Student: The target is the HMA domain of mercuric reductase from Shewanella putrefaciens.

Target sequence: MILLSIEGMTCPSCVAHVKEALDAIEGVNKVEISYENARATITTNGGVSVTVLIGAIEALGYIAK

Starting antibody Fv, numbered sequentially along each chain: VH: QVQLVQSGAEVKKPGASVKVSCKASGYTLTDGVNHWVRQAPGQGLEWMGYIYPKEGAIKYNEKFKGKATMTSDTSASTAYMELSSLRSDDTAVYYCARGTEEDDSIADYWGQGTTVTVSS VL: DIVMTQSPSTLSASVGDRVTITCKASQSVFKYLAWYQQKPGKAPKLLISDKGKLASGVPSRFSGSGSGTEFTLTISSLQPDDFATYFCQQEFAIHLTFGQGTKLEIK

Predicted starting complex, target first:
């Protein structure tokens, strides 16, 4: 389980778009996005790097840590 | 029924500022986002940013940070965009457009546009 | 930023023709792609929302298809009212971007 903070989710549809981007990554099993806590909780099969997850979020224009 | 009415055309000199208004009717301004889009003469559409009045959130296209300032007055049902330090390449038609909370990234209603001409 | 590239830039056609306009994204936008029509001196008008839905009042001769990086707008039988400029717009990234436009002219 990987926890990432996400800055810049300032729109109503932001949560859905981040979730779809992460869900599309091979090896990602479950994605939960908290708009209120500015956080993603990501469950993987163990074969997905944090760098790939951060890159997917940053490609949408957000800041992930 | 949904309508966005923008302020009239402006002619400005380089270095001046302009504030464009966008008055909404037929919906509550806090029920969605207000986008600003520009179109230079003979050019395509360029997204400048949005304001989401319900959360007080603003997102600028990085190209327009420091150039554009977006604000809103929900009691007047009006969104504003101010352009500062105008240059001749700021000459364009500026549109406001509505995105709903369900489809905030799609602009289903547009203002008529405000022509800003910057000339010396 | 996600770059949207339309082709062709200009298209000449006659009333009754079937036309297609292509929009290519520099990375996957899934199905988050809209199409707009703009006539000279007028604001853009939404034609097709994401996932290919026609906007209210848009004639059924307009259709959108595609996903990922490649999308098409099809007009099955051109009418005089359809000569305009068409823009695609991705709505997936927070930094919204438009294609450069395709001008559809009378042959």
């Amino acid at each position: 389980m990987i926890l990432l903070s996400i800055e810049g989710m300032t729109c109503p549809s932001c949560v859905a778009h981040v979730k779809e981007a992460l869900d599309a990554i091979e090896g990602v099993n479950k994605v939960e996005i908290s708009y209120e806590n500015a956080r993603a909780t990501i469950t993987t099969n163990g074969g997905v790097s944090v760098t790939v997850l951060i890159g997917a979020i940053e490609a949408l224009g957000y800041i992930a840590k | 029924q949904v309508q966005l009415v923008q302020s009239g055309a402006e002619v400005k000199k380089p270095g001046a500022s302009v504030k464009v208004s966008c008055k909404a009717s037929g919906y509550t301004l806090t029920d969605g986002v207000n986008h600003w889009v520009r179109q230079a003469p003979g050019q395509g559409l360029e997204w400048m940013g949005y304001i989401y009045p319900k959360e007080g959130a603003i997102k600028y296209n990085e190209k327009f940070k420091g150039k554009a300032t977006m604000t809103s007055d929900t009691s007047a049902s009006t969104a504003y965009m101010e352009l500062s330090s105008l240059r001749s390449d700021d000459t364009a038609v500026y549109y406001c457009a509505r995105g709903t909370e369900e489809d905030d990234s799609i602009a289903d209603y547009w203002g008529q546009g405000t022509t800003v001409t910057v000339s010396s | 930023d996600i770059v949207m590239t339309q082709s062709p830039s200009t298209l000449s056609a006659s009333v009754g023709d079937r036309v297609t306009i292509t929009c290519k994204a520099s990375q996957s936008v899934f199905k988050y792609l809209a199409w707009y029509q703009q006539k000279p001196g007028k604001a853009p008008k939404l034609l097709i929302s994401d996932k290919g839905k026609l906007a209210s009042g848009v004639p059924s001769r307009f259709s959108g298809s595609g996903s990922g990086t490649e999308f098409t707008l099809t007009i099955s039988s051109l009418q005089p009212d359809d000569f305009a400029t068409y823009f695609c717009q991705q709505e997936f990234a927070i930094h919204l971007t438009f294609g450069q436009g395709t001008k559809l002219e009378i042959k």

Tutor: All structures and outcomes here are computed predictions, with no binding measurements behind them.

Student: What happens in the first round, with VL Tyr32→Val?

Tutor: It is computed to be strongly unfavorable, so tyrosine stays. In CDR-L1, Tyr32 rests against the target's His17 and Glu20 and hydrogen-bonds to that glutamate. With valine, the complex cannot be placed reliably. A short side chain with no hydrogen-bond donor probably cannot engage this helix as tyrosine does.

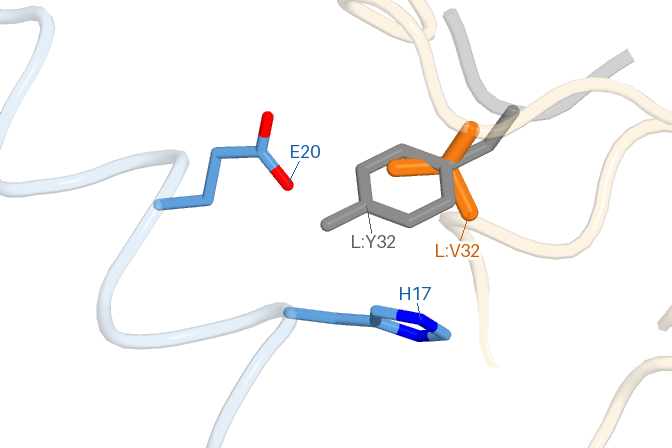
VL Tyr32→Val beside target His17 and Glu20, with the old side chain gray, the new one orange and target residues blue. Throughout, dashed lines are the polar contacts of just the one model drawn; some don't hold up in repeat predictions, and the text doesn't count them.

Student: What about VL Phe92→Lys, in CDR-L3?

Tutor: This too is computed to be strongly unfavorable, and it is dropped. Phe92 touches the target's His17, Ala21 and Leu60, while its backbone hydrogen-bonds to His17. Lysine yields no dependable arrangement, perhaps because this largely nonpolar patch is a poor home for a charge.

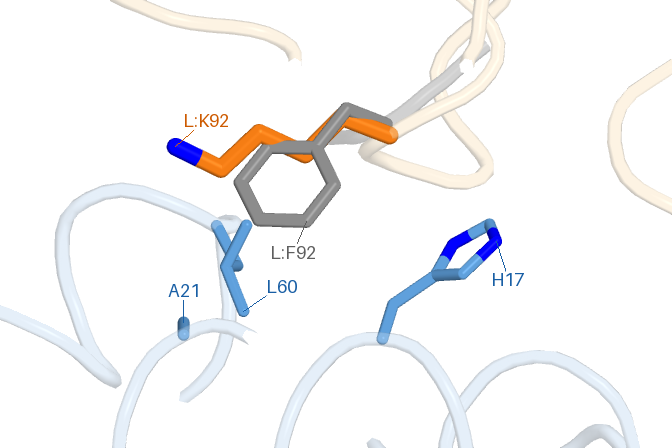
VL Phe92→Lys with target His17, Ala21 and Leu60.

Student: And VL Phe92→Leu?

Tutor: That replacement is computed to be favorable and gives the best design so far. Leucine gives up the target's Ala21 but retains the contacts with His17 and Leu60, including the backbone hydrogen bond. New hydrogen bonds also appear, from VH Ser105 to target Ser13 and from the VL Glu91 backbone to target His17. A smaller hydrophobic side chain may let the neighboring loops settle better.

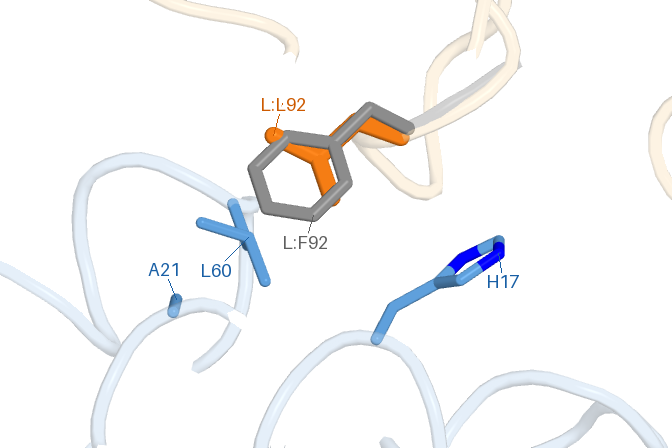
VL Phe92→Leu with target His17, Ala21 and Leu60.

Student: With VL Leu92 in place, what does VL Gln27→Tyr do?

Tutor: The computed effect is neutral, so glutamine remains. This CDR-L1 residue only grazes the target's Ala59, whereas tyrosine lies against it. Adding a contact does not necessarily improve a design.

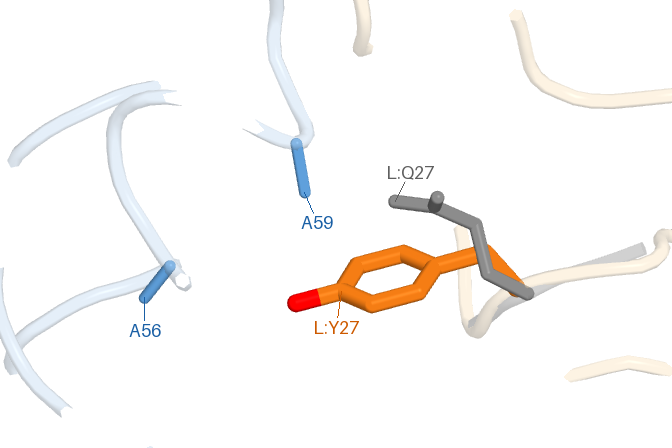
VL Gln27→Tyr near target Ala56 and Ala59.

Student: How does VH Glu101→Phe fare, in CDR-H3?

Tutor: It is computed to be unfavorable and is set aside. Glutamate sits against the target's Pro12, but phenylalanine finds no lasting partner. VH Tyr50 also loses its packing against target Thr10 and its hydrogen bond to the Cys11 backbone, and VH Asp104 stops packing against target Ser13. The bulky ring seems to disturb its neighbors' fit.

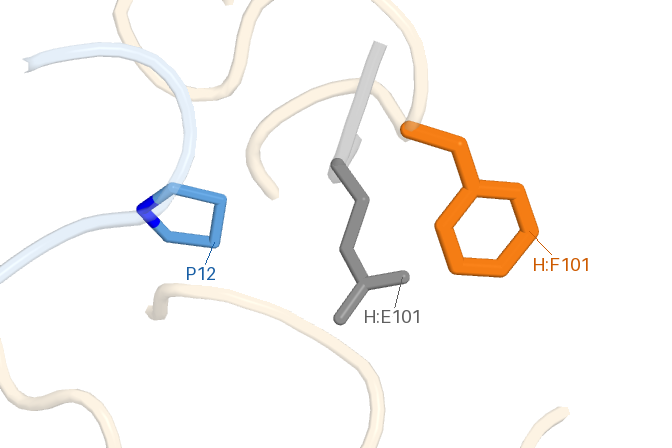
VH Glu101→Phe beside target Pro12.

Student: What comes of VL Phe30→Trp, in CDR-L1?

Tutor: Tryptophan is computed to be strongly unfavorable, so Phe30 stays. Phenylalanine spans Glu20, Ala21 and Ala24 on the target's helix. Tryptophan keeps Glu20 and Ala21 but misses Ala24, and the VL Glu91 backbone loses its hydrogen bond to target His17. The larger ring may fit this surface awkwardly.

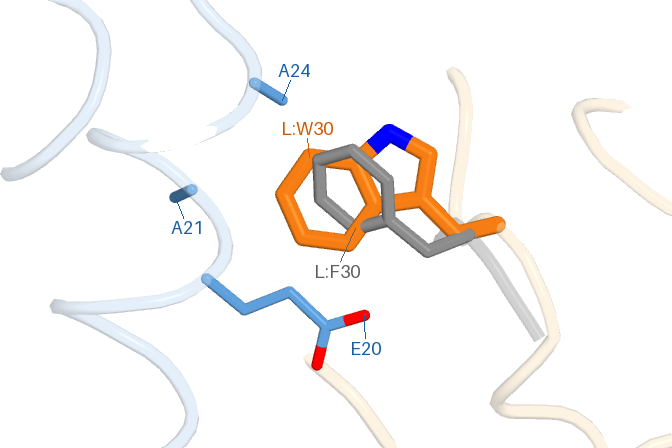
VL Phe30→Trp with target Glu20, Ala21 and Ala24.

Student: And VL Ile94→Phe, in CDR-L3?

Tutor: This round is computed to be strongly unfavorable, and isoleucine is retained. Ile94 forms a backbone-to-backbone hydrogen bond with the target's Leu60 and nestles against Gly61 and Tyr62 in the following loop. With phenylalanine, the binder's placement becomes uncertain. Possibly the ring is too big to let the backbones approach each other.

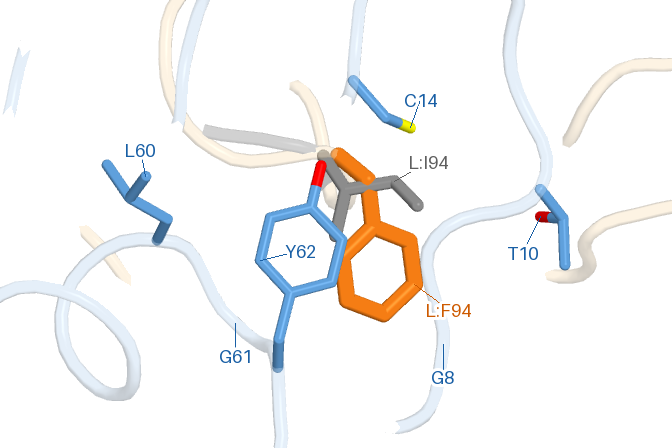
VL Ile94→Phe among target residues including Leu60, Gly61 and Tyr62.

Student: What does VL Phe30→Gln give?

Tutor: It is computed to be strongly unfavorable and is discarded. Glutamine touches the target's Glu20 and hydrogen-bonds to its backbone, but lacks phenylalanine's contacts with Ala21 and Ala24. Alanine side chains offer an amide no polar partner, and the new bond apparently cannot make up for the lost hydrophobic surface.

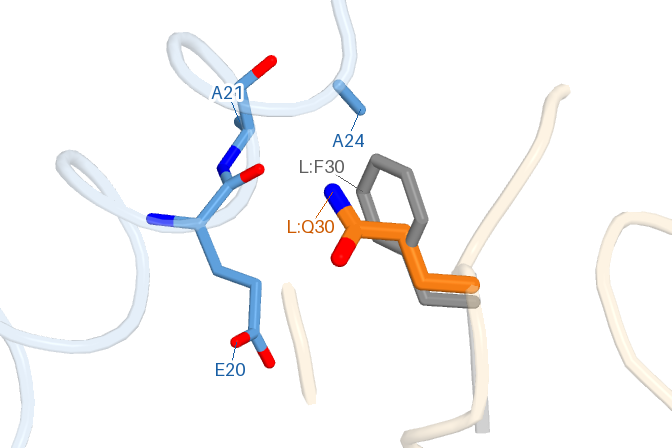
VL Phe30→Gln with target Glu20, Ala21 and Ala24.

Student: How about VL Ile94→Ser?

Tutor: Serine is computed to be unfavorable, so Ile94 stays. The backbone bond to the target's Leu60 survives, and serine adds its own hydrogen bond to that backbone. It still touches Tyr62 but loses Gly61. Elsewhere, VH Asp104 gains contact with target Cys11 while VH Val33 loses target Pro12. Taken with phenylalanine, this suggests that the site prefers a medium-sized hydrophobic residue.

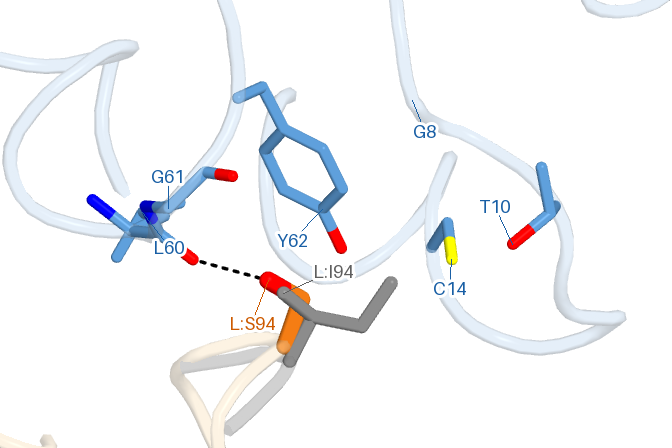
VL Ile94→Ser among target residues including Leu60, Gly61 and Tyr62.

Student: What happens with VL Leu92→Gly?

Tutor: The replacement is computed to be strongly unfavorable, and leucine is kept. Leu92 lies against the target's His17 and Leu60, whereas glycine gives no trustworthy model of the complex. Glycine could in principle make the same backbone bond to His17, so the likely problem is lost packing or a floppier loop.

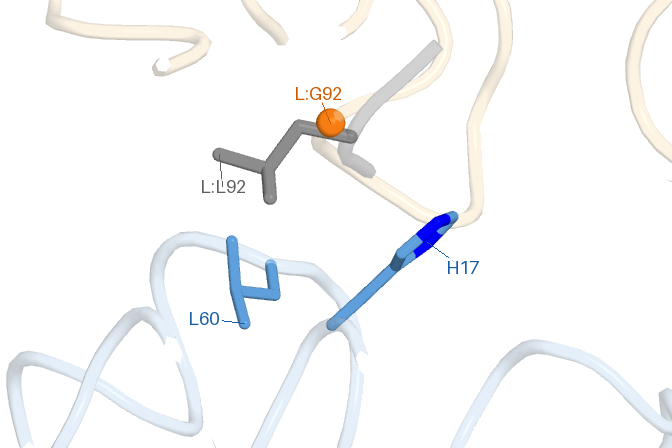
VL Leu92→Gly beside target His17 and Leu60.

Student: And VL Phe30→Val?

Tutor: Valine is computed to be unfavorable, though less severely than tryptophan or glutamine, and is not adopted. It only brushes the target's Glu20, Ala21 and Ala24, which phenylalanine covers. It is nonpolar but probably too short.

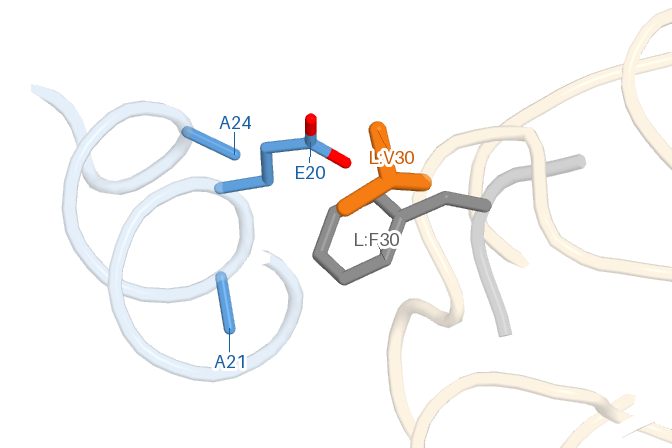
VL Phe30→Val with target Glu20, Ala21 and Ala24.

Student: What about VL Phe30→Ile?

Tutor: That one is computed to be about neutral, so phenylalanine remains. Isoleucine packs against the target's Glu20 alone, which means that losing the alanine contacts cannot by itself explain the other outcomes here. The series suggests a need for a hydrophobic side chain larger than valine and smaller than tryptophan.

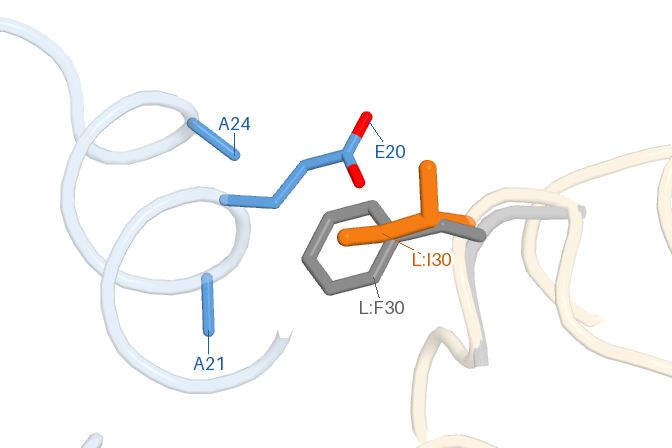
VL Phe30→Ile with target Glu20, Ala21 and Ala24.

Student: In CDR-H3, what does VH Ser105→Asn do?

Tutor: It is computed to be favorable and joins VL Leu92 in the best design so far. Serine hydrogen-bonds to the target's Ser13, while asparagine merely skims His17, but the binder shifts on the target. VH Glu102 now makes a backbone-to-backbone hydrogen bond with target Ser13, VH Lys59 bonds to the backbone of target Gly61, and VH Tyr52 meets target Thr10. In exchange, VH Tyr50 loses its hydrogen bonds to Thr10, and VH Val33 its contact with target Pro12. The benefit plausibly comes from this rearrangement more than from asparagine's own contact.

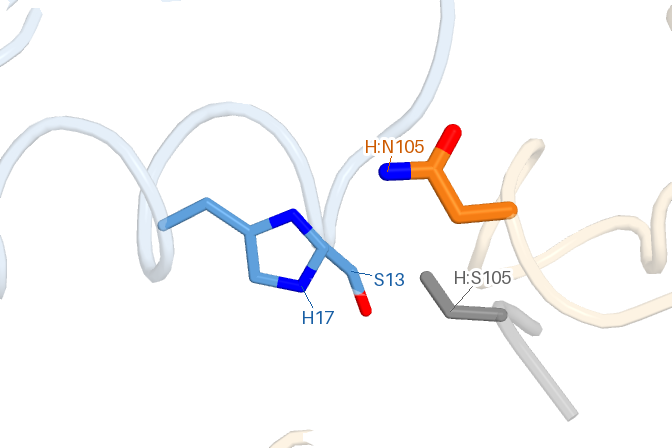
VH Ser105→Asn near target Ser13 and His17.

Student: And VH Asp103→Asn, in the same loop?

Tutor: The computed result is essentially unchanged, and aspartate stays. Both side chains rest against the target's Ser13, but asparagine lacks the hydrogen bond to His17. Neither that bond nor the negative charge appears essential.

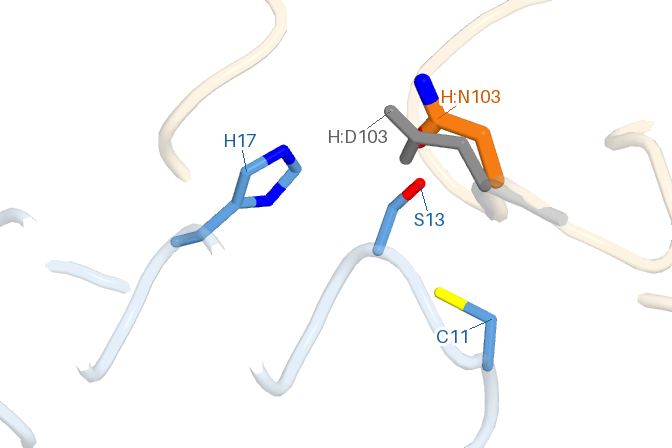
VH Asp103→Asn with target Cys11, Ser13 and His17.

Student: How does VL Tyr32→Trp turn out?

Tutor: This round is computed to be neutral, leaving tyrosine in place. Tryptophan preserves the contact with the target's His17 and the hydrogen bond to Glu20, while its other packing moves from Glu20 to Ala16. Unlike valine, both residues offer an aromatic ring and a hydrogen-bond donor, which may be what this site needs.

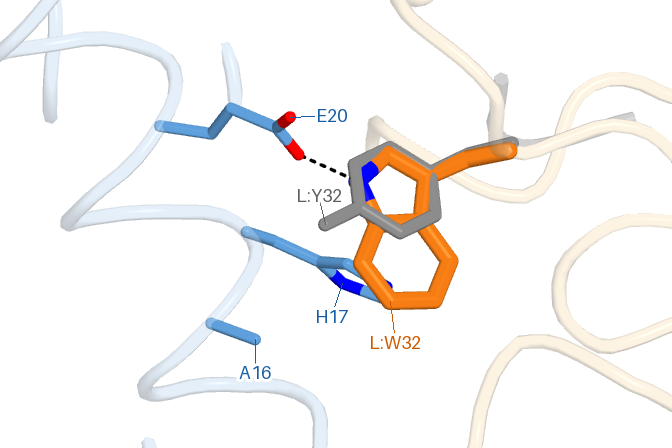
VL Tyr32→Trp with target Ala16, His17 and Glu20.

Student: What about VL Lys51→Ser, in CDR-L2?

Tutor: Serine is computed to be favorable and is carried into the best design so far. Neither residue makes sustained contact with the target, so the contacts do not explain the gain. An indirect effect on local charge or loop shape is possible.

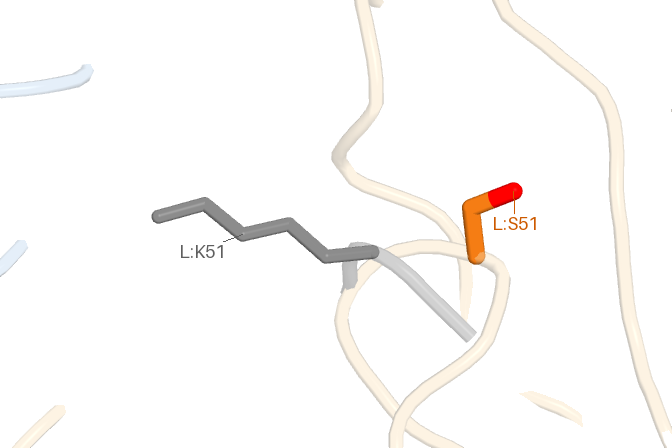
VL Lys51→Ser, with no target residue near enough to be drawn.

Student: What does VH Tyr52→Ile do, in CDR-H2?

Tutor: It is computed to be strongly unfavorable, so tyrosine stays. Both residues touch the target's Thr10. With isoleucine, VH Tyr50 gains a hydrogen bond to the backbone of target Gly61, and VH Asn105 packs against and bonds to target His17, while VH Asp103 loses its bond to His17. That loss is tolerated with Asp103→Asn, so these contacts leave the large penalty unexplained. Tyrosine's shape may help position the loops.

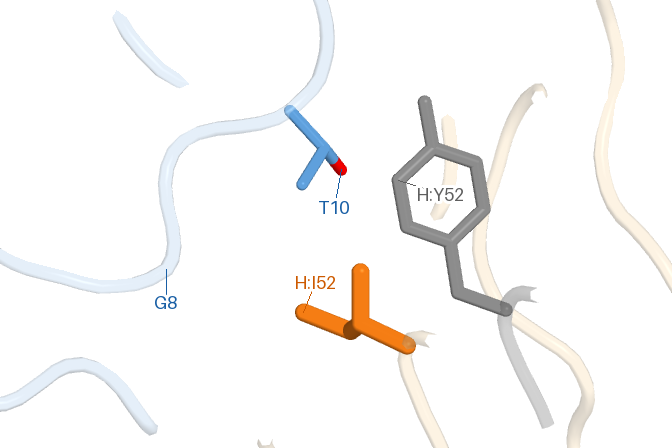
VH Tyr52→Ile near target Gly8 and Thr10.

Student: And VH Ala107→Leu, in CDR-H3?

Tutor: No appreciable change is computed, and alanine is retained. Neither side chain consistently reaches the target, so the added bulk presumably has nothing there to pack against.

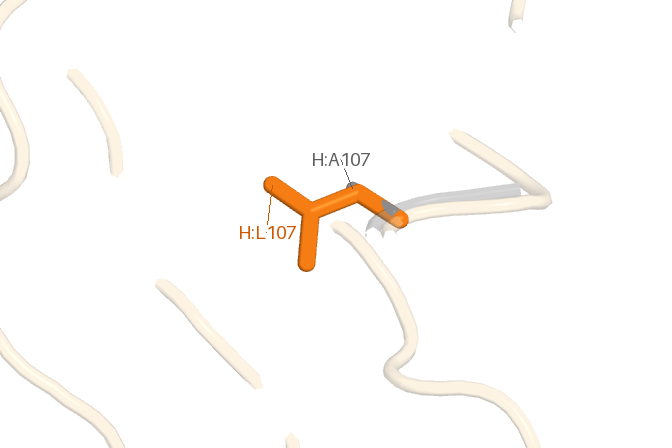
VH Ala107→Leu, with no target residue near enough to be drawn.

Student: Which design is best overall?

Tutor: The one with VL Phe92→Leu + VH Ser105→Asn + VL Lys51→Ser. Together these replacements are computed to be strongly favorable relative to the start, and the interface is predicted with confidence.

Its sequence: VH: QVQLVQSGAEVKKPGASVKVSCKASGYTLTDGVNHWVRQAPGQGLEWMGYIYPKEGAIKYNEKFKGKATMTSDTSASTAYMELSSLRSDDTAVYYCARGTEEDDNIADYWGQGTTVTVSS VL: DIVMTQSPSTLSASVGDRVTITCKASQSVFKYLAWYQQKPGKAPKLLISDSGKLASGVPSRFSGSGSGTEFTLTISSLQPDDFATYFCQQELAIHLTFGQGTKLEIK

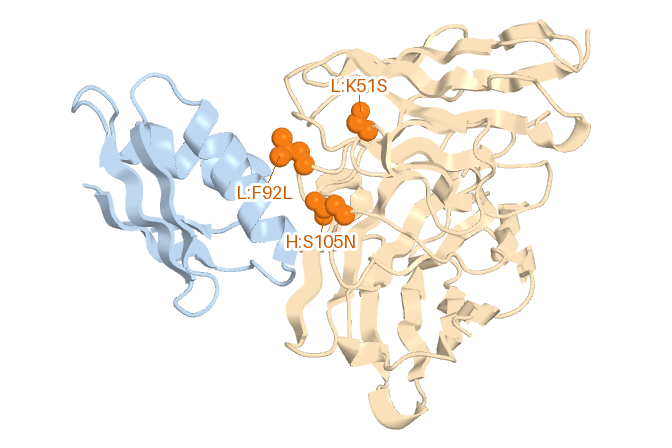
The whole final complex, with the target pale blue, the binder pale orange and side chains that differ from the start as orange spheres.

Student: So what does this target want from a binder?

Tutor: The predictions favor well-sized hydrophobic side chains on VL. At position 92 that means leucine against the target's His17 and Leu60, and at 94 isoleucine against its Gly61 and Tyr62. Both also hydrogen-bond through their backbones, and VL Ala93 between them touches target Leu60. VL position 30 favors phenylalanine or isoleucine by target Glu20, and VL position 32 favors tyrosine or tryptophan, covering target His17 and donating a hydrogen bond to Glu20.

On VH, they favor keeping Tyr52 against target Thr10, along with a polar CDR-H3 that includes Glu101 and Asn105. In that loop, Glu102, Asp103 and Asp104 make the direct contacts, with the target's Thr10 to Ser13 and His17. Away from the interface, VL Ser51 is preferred to lysine.

They argue against lysine or glycine at VL 92, phenylalanine or serine at VL 94, valine at VL 32, and tryptophan, glutamine or valine at VL 30, as well as isoleucine at VH 52 and phenylalanine at VH 101. In particular, trading a well-fitting hydrophobic side chain for an extra hydrogen bond is predicted to be a poor exchange at both VL 30 and VL 94.